Client: My target is the sulfur relay protein DsrC from a Gammaproteobacteria bacterium, or possibly one domain of it: MIMLNINVSTTTTAHRCYQLLDAEGFLIDPYDWSPAFTEARAAERQLELTEKHWQLISLIRHKYLILGAIPPMRSVCKAIGFEKHELKEQFGSCLDIWRLAGLPYPGEEAKTYMS

How does this starting minibinder sit on it: SKELARAVSRLGISMQNAVKYLEDKGDLEQLRVLKEQFKSVAERLKATGNERAYALFMEYAKDLEDLIEEMEAEAAQ

Folding the sequences together gives this model.
Amino acid sequence: MIMLNINVSTTTTAHRCYQLLDAEGFLIDPYDWSPAFTEARAAERQLELTEKHWQLISLIRHKYLILGAIPPMRSVCKAIGFEKHELKEQFGSCLDIWRLAGLPYPGEEAKTYMS
Amino acid sequence: SKELARAVSRLGISMQNAVKYLEDKGDLEQLRVLKEQFKSVAERLKATGNERAYALFMEYAKDLEDLIEEMEAEAAQ
Repeated sequence: MIMLNINVSTTTTAHRCYQLLDAEGFLIDPYDWSPAFTEARAAERQLELTEKHWQLISLIRHKYLILGAIPPMRSVCKAIGFEKHELKEQFGSCLDIWRLAGLPYPGEEAKTYMS
Repeated sequence: SKELARAVSRLGISMQNAVKYLEDKGDLEQLRVLKEQFKSVAERLKATGNERAYALFMEYAKDLEDLIEEMEAEAAQ
């Protein structure tokens, strides 16, 4: 069962995005993603998306779609220039980055890895 | 098959959790062993024609190699 978090929003794109999430807030089909999805999810967190954020999201999505699996998150974040404390302060965890990037539920063991 | 792909993915993540545990312990010797295990799995996956899984495990091995180098440099300070 898909659980949707409905937020009263002034944007139509934000409303559509919430219908496509699983119960833990991951996008069910990664091909439903658009930049507007990430913008809507960032607005929920009051996160200002910088070029650095877009580079991270693009790299994570690219590697996931090529590999069919979770890339080495440490390397990906370092390649863009994020330090560990920045990631925690801005996102909370790698799971939150994964949600923001519009990628599907990563699996129970992956939640441990990405926490 | 999809079942095989999921099993391979779960194995990779289980090994990454082992990396996290060994890193916390500072156990460089076991991290080096685990790096070779990533490469060994990668070679077996390549031999079966699974190029995506091969690439994934080689990326994991490279990341672990970089981590080990960082830990070695830190220990030498």

Consultant: No binder here has been made or tested, so structures and binding effects alike are predictions. On binder helix 1, Ile13 rests against target Ile70, Glu109, Ala110 and Tyr113, with Ser14, Gln16, Asn17 and Lys20 making contacts nearby. On helix 3, Leu56 covers target Leu67 and Ala69, while Arg52 and Tyr60 hydrogen-bond to target backbone. The binder's Glu59, Asp63 and Glu70 form salt bridges with target Lys63, Arg74 and Lys78.

Client: With that as the running best, what does Ile13Val + Leu56Ile + Glu70Leu do?

Consultant: It is predicted to weaken binding greatly. The shorter Val13 no longer reaches target Ile70 or Tyr113, and uncharged Leu70 gives up the bridges to target Arg74 and Lys78. Ile56 keeps leucine's partners, so the other mutations are likelier causes.

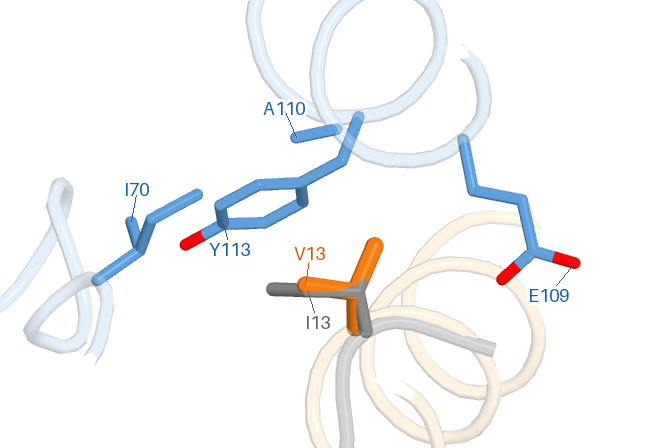
Ile13Val near target Ile70, Glu109, Ala110 and Tyr113, with the old side chain gray, the new one orange and target residues blue. Here and below, any dashes link polar atoms that lie close in one sampled model; some don't hold up in repeat predictions, and the text doesn't count them.

Client: And Arg52Phe + Leu56Val + Glu59Asp?

Consultant: A large predicted loss. Phe52 cannot donate arginine's hydrogen bond to the backbone of target Ile66, and only grazes that residue. Val56 holds target Ala69 but falls short of target Leu67, while Asp59 retains its salt bridge.

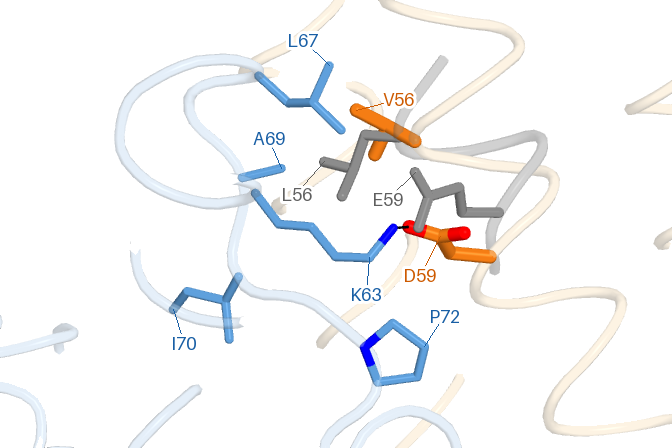
Glu59Asp and Leu56Val beside target Lys63, Leu67, Ala69 and Pro72.

Client: How does Ile13Leu + Arg52Lys + Asp63Met fare?

Consultant: The predicted effect is strongly negative. Binder Asp63 bridges to target Arg74 and hydrogen-bonds to target Ser75; methionine merely lies against them, probably a poor exchange on such a polar patch. Lys52 also drops the backbone bond, and Leu13 loses target Ile70.

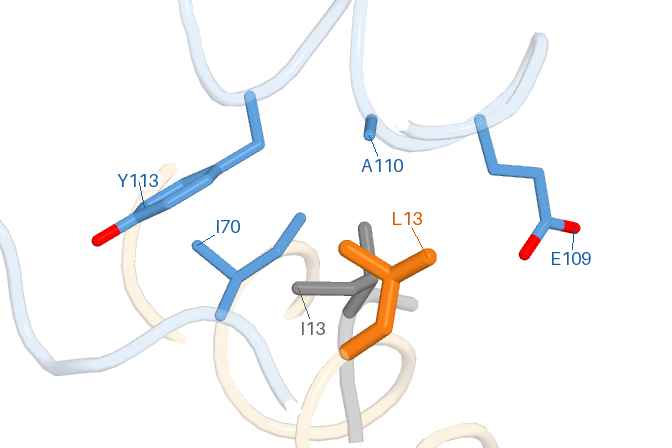
Ile13Leu with target Ile70, Glu109, Ala110 and Tyr113.

Client: What about Gln16Asn + Leu56Ile + Glu70Gln?

Consultant: By the model, that candidate is much less likely to bind. Asn16 and Ile56 keep their partners, but neutral Gln70 offers just a hydrogen bond to target Lys78 in place of salt bridges, suggesting that charge matters there. Binder Lys20 and Arg52 also lose backbone bonds.

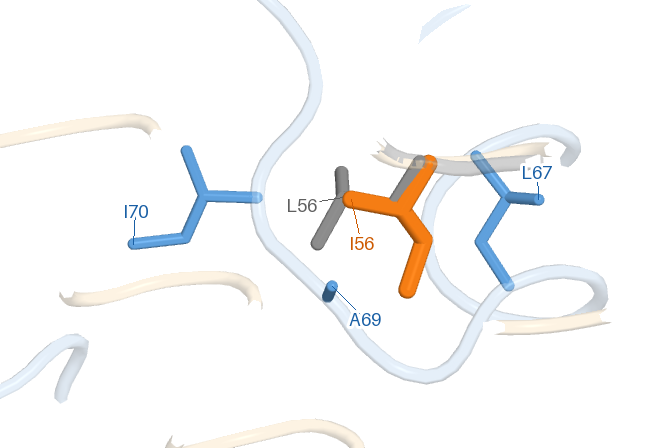
Leu56Ile next to target Leu67, Ala69 and Ile70.

Client: What comes of Ala55Met + Leu56Tyr + Glu59Ser?

Consultant: It is predicted to be very damaging, and the binder has no reliable placement. Larger residues at 55 and 56 may crowd target Leu67, and serine lacks the charge to pair with target Lys63, but these are inferences from the starting structure.

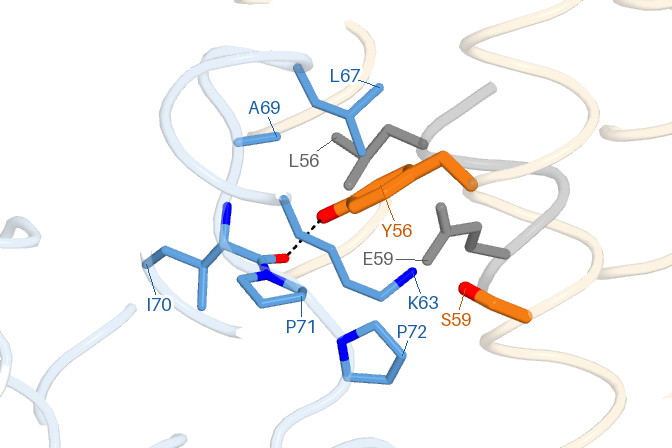
Leu56Tyr and Glu59Ser near target Lys63, Leu67, Ala69 and Pro72.

Client: And Ser14Pro + Gln16Arg + Glu59Gln?

Consultant: The predicted loss is large, with no trustworthy binding position. Proline could distort helix 1 where Ser14 bonds to target Glu109. Arg16 alters a contact with target Tyr113, and Gln59 removes the charge facing target Lys63, so the blame cannot be apportioned.

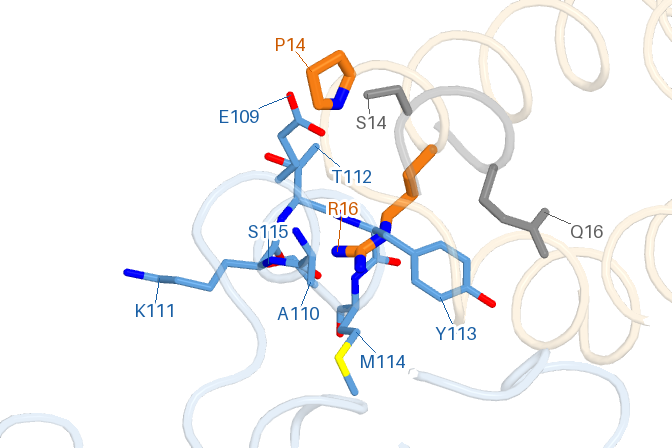
Ser14Pro and Gln16Arg, laid onto the earlier design's pose, near target Glu109, Thr112 and Tyr113.

Client: How about Gln16Ile + Leu56Ile + Leu67Thr?

Consultant: Binding is predicted to weaken sharply, and the arrangement is too uncertain to read new contacts. The original residues touch target Tyr113, Ala69 and Arg74, respectively. All the replacements branch close to the backbone, which tends to suit helices less well and may contribute.

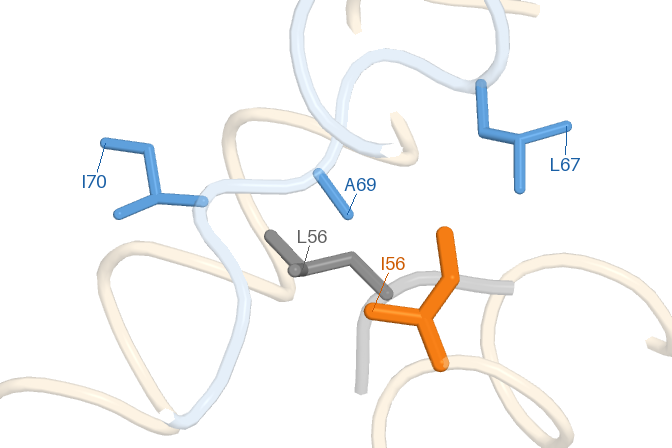
Leu56Ile alongside target Leu67, Ala69 and Ile70.

Client: What does Ser14Arg + Ala18Arg + Val41Ile do?

Consultant: It is predicted to strengthen binding, and becomes the running best. Arg14 turns serine's hydrogen bond with target Glu109 into a salt bridge, while binder Gln16 and Lys20 gain hydrogen bonds to target Tyr113. Arg18 and Ile41 make no lasting target contact, so the charge pair is a plausible explanation, though it is not isolated.

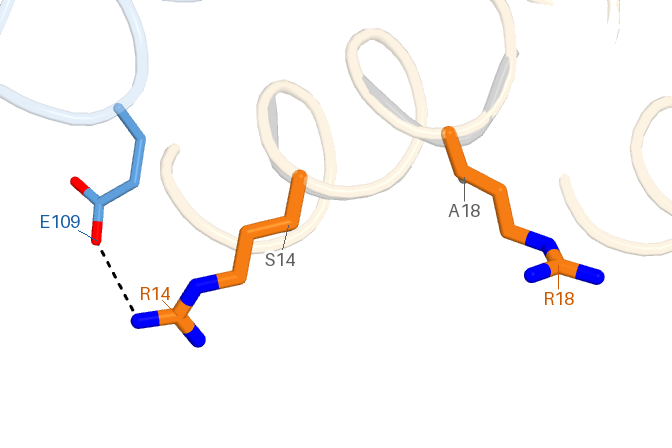
Ser14Arg and Ala18Arg with target Glu109.

Client: From there, what about Ser9Trp + Ile13Leu + Glu59Met?

Consultant: That is predicted to be highly damaging. Trp9 settles against target Ala69, and Leu13 keeps isoleucine's partners. Met59, however, trades the bridge to target Lys63 for nonpolar contact, and binder Gln16 loses its bond to target Tyr113. Added packing apparently cannot compensate.

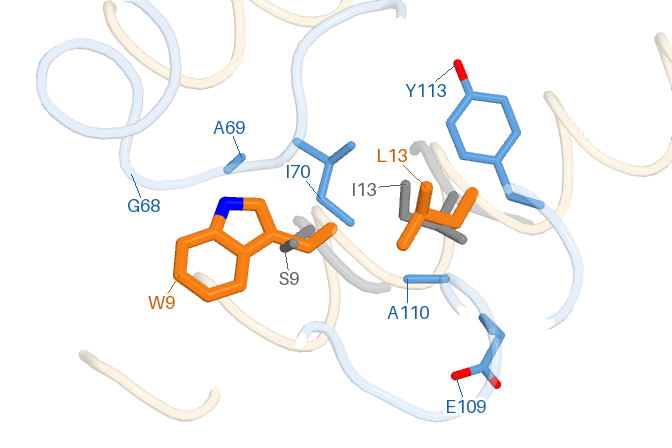
Ile13Leu and Ser9Trp by target Ala69, Ile70, Glu109 and Tyr113.

Client: And Ile13Gln + Arg14Asn + Asp66Thr?

Consultant: The model makes it far less likely to bind. Polar Gln13 loses target Tyr113, as does binder Lys20, and Asn14 touches target Glu109 without a salt bridge. Thr66 gains a hydrogen bond to target Arg74, seemingly too little to offset the losses on helix 1.

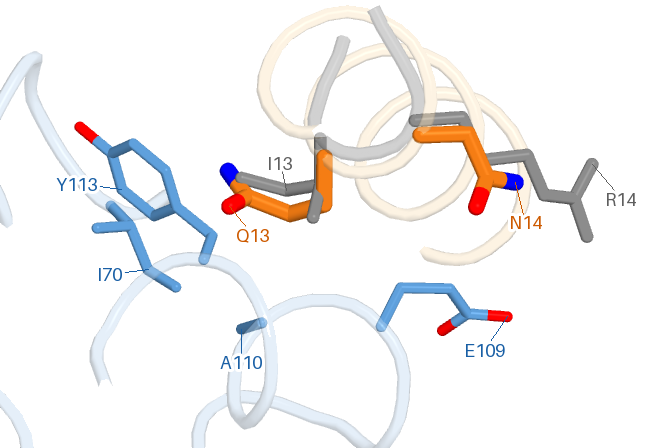
Ile13Gln and Arg14Asn facing target Ile70, Glu109, Ala110 and Tyr113.

Client: Where does Ala55Met + Leu56Glu + Glu70Gln leave things?

Consultant: At a large predicted loss. The binder shifts, and Glu56 touches target Pro72 instead of target Leu67 and Ala69, a nonpolar patch that probably disfavors a charge. Neither Met55 nor Gln70 holds a steady contact, so position 70's salt bridges are gone.

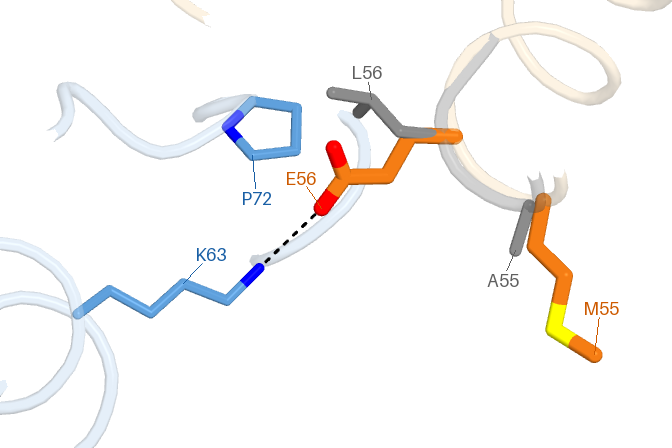
Leu56Glu and Ala55Met near target Lys63 and Pro72, with the old binder laid onto the new pose.

Client: What happens with Gln16Tyr + Asp66Ser + Glu70Leu?

Consultant: The effect on binding is predicted to be heavily negative. The binder moves, with bulky Tyr16 against target Ile70, Tyr113 and Met114, and Ile13 displaced from target Glu109, Ala110 and Tyr113. Ser66 only brushes target Ser75, and Leu70 lies against target Arg74 and Lys78 without balancing their charges.

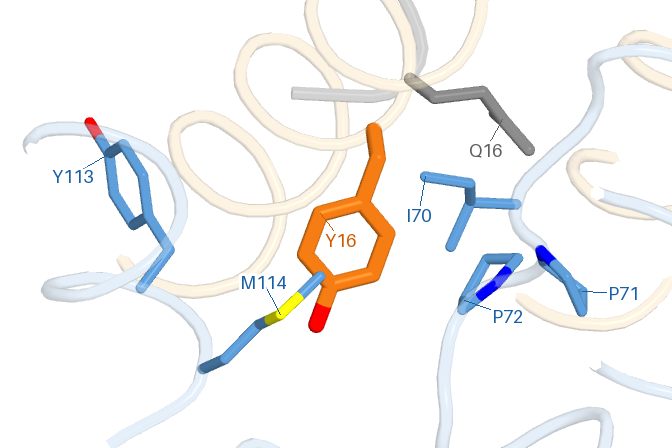
Gln16Tyr near target Ile70, Tyr113 and Met114, with the old binder laid onto the new pose.

Client: And Glu59Ile + Tyr60Phe + Glu70Asp?

Consultant: Predicted binding is much weaker. Ile59 and Phe60 still touch target Pro72, but the former loses the bridge to target Lys63, and the latter lacks the hydroxyl that bonds to the backbone of target Ile70. Asp70 keeps its bridges, which points toward those missing polar links.

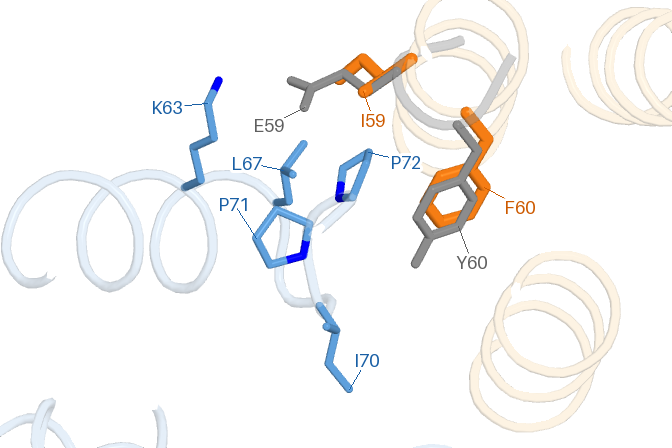
Glu59Ile and Tyr60Phe around target Lys63, Leu67, Ile70 and Pro72.

Client: How does Ile13Phe + Arg14Lys + Glu70Asp compare?

Consultant: It brings a steep predicted loss. Phe13 and Asp70 retain their partners, but Lys14 hardly reaches target Glu109, and binder Gln16 loses its bond to target Tyr113. Positive charge alone may not suffice at 14; arginine's reach could matter, as could phenylalanine's bulk next door.

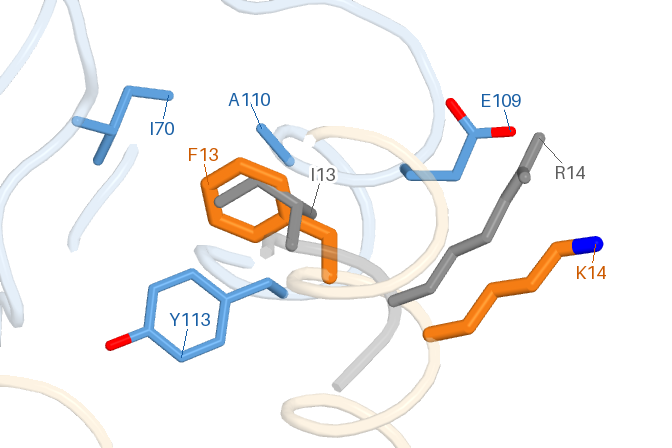
Ile13Phe and Arg14Lys against target Ile70, Glu109, Ala110 and Tyr113.

Client: What about Ser9Ala + Glu36Asp + Leu64Ala?

Consultant: This candidate is predicted to be advantageous and becomes the running best. Ala9, like serine, just skims target Ala69, and positions 36 and 64 have no steady target contact before or after. Binder Lys20 even loses a backbone bond to target Thr112, so the contacts do not explain the gain.

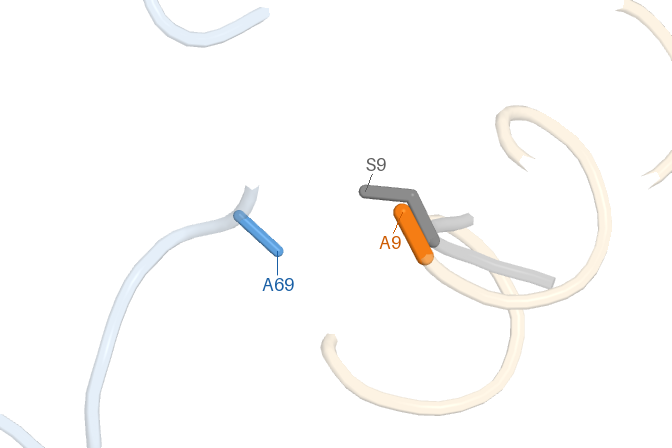
Ser9Ala beside target Ala69.

Client: And Lys2Ala + Leu4His + Glu59Asp on top of that?

Consultant: The predicted effect is negative. Positions 2 and 4 stay off the target, Asp59 keeps glutamate's contacts with target Lys63 and Pro72, and binder Lys20 regains its bond to target Thr112. Nothing in those contacts accounts for the decline.

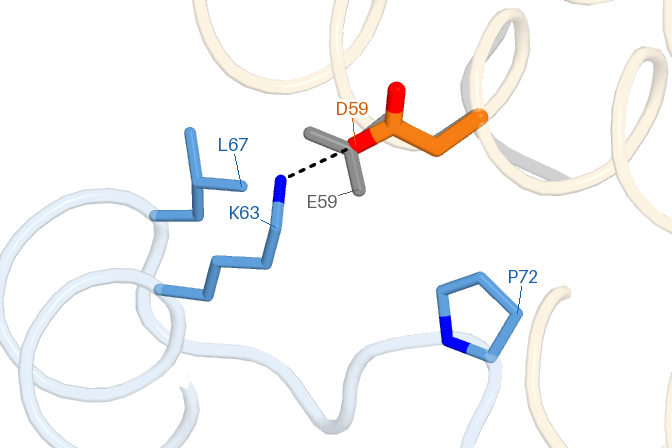
Glu59Asp with target Lys63, Leu67 and Pro72.

Client: Which design is best overall?

Consultant: The one carrying Ser9Ala + Ser14Arg + Ala18Arg + Glu36Asp + Val41Ile + Leu64Ala. It is predicted to bind far better than the start, with a confidently modelled interface that also pairs binder Glu23 with target Lys84. Its sequence is: SKELARAVARLGIRMQNRVKYLEDKGDLEQLRVLKDQFKSIAERLKATGNERAYALFMEYAKDAEDLIEEMEAEAAQ

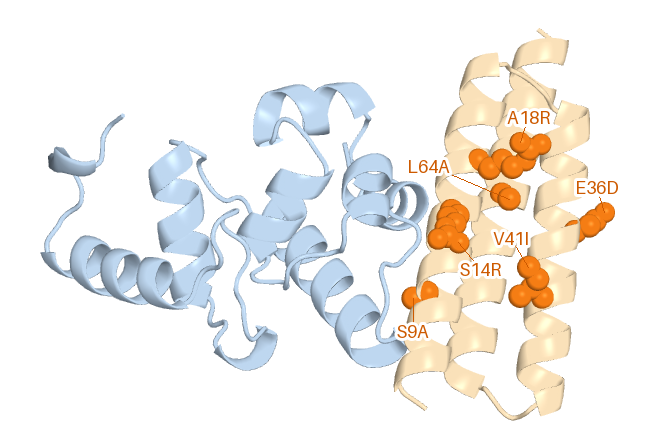
The final complex, with the target pale blue, the binder pale orange and side chains that differ from the start as orange spheres.

Client: So what does this target want from a binder?

Consultant: On helix 1, the predictions favor isoleucine at 13 to fill the patch between target Ile70 and Tyr113, arginine at 14 opposite target Glu109, and hydrogen bonding from Gln16, Asn17 and Lys20 around target Tyr113.

On helix 3, they favor leucine at 56 over target Leu67 and Ala69, with Arg52 and Tyr60 donating hydrogen bonds to target backbone. Binder Glu59, Asp63 and Glu70 supply the negative charges for target Lys63, Arg74 and Lys78, and the binder's Leu67 rests against target Arg74.

The predictions argue against neutralizing those acids, putting proline into helix 1, or changing the size or polarity of positions 13 and 56. Even conservative swaps at the interface appear in losing candidates. Because mutations always come in groups, these preferences are inferences rather than proven effects of single residues.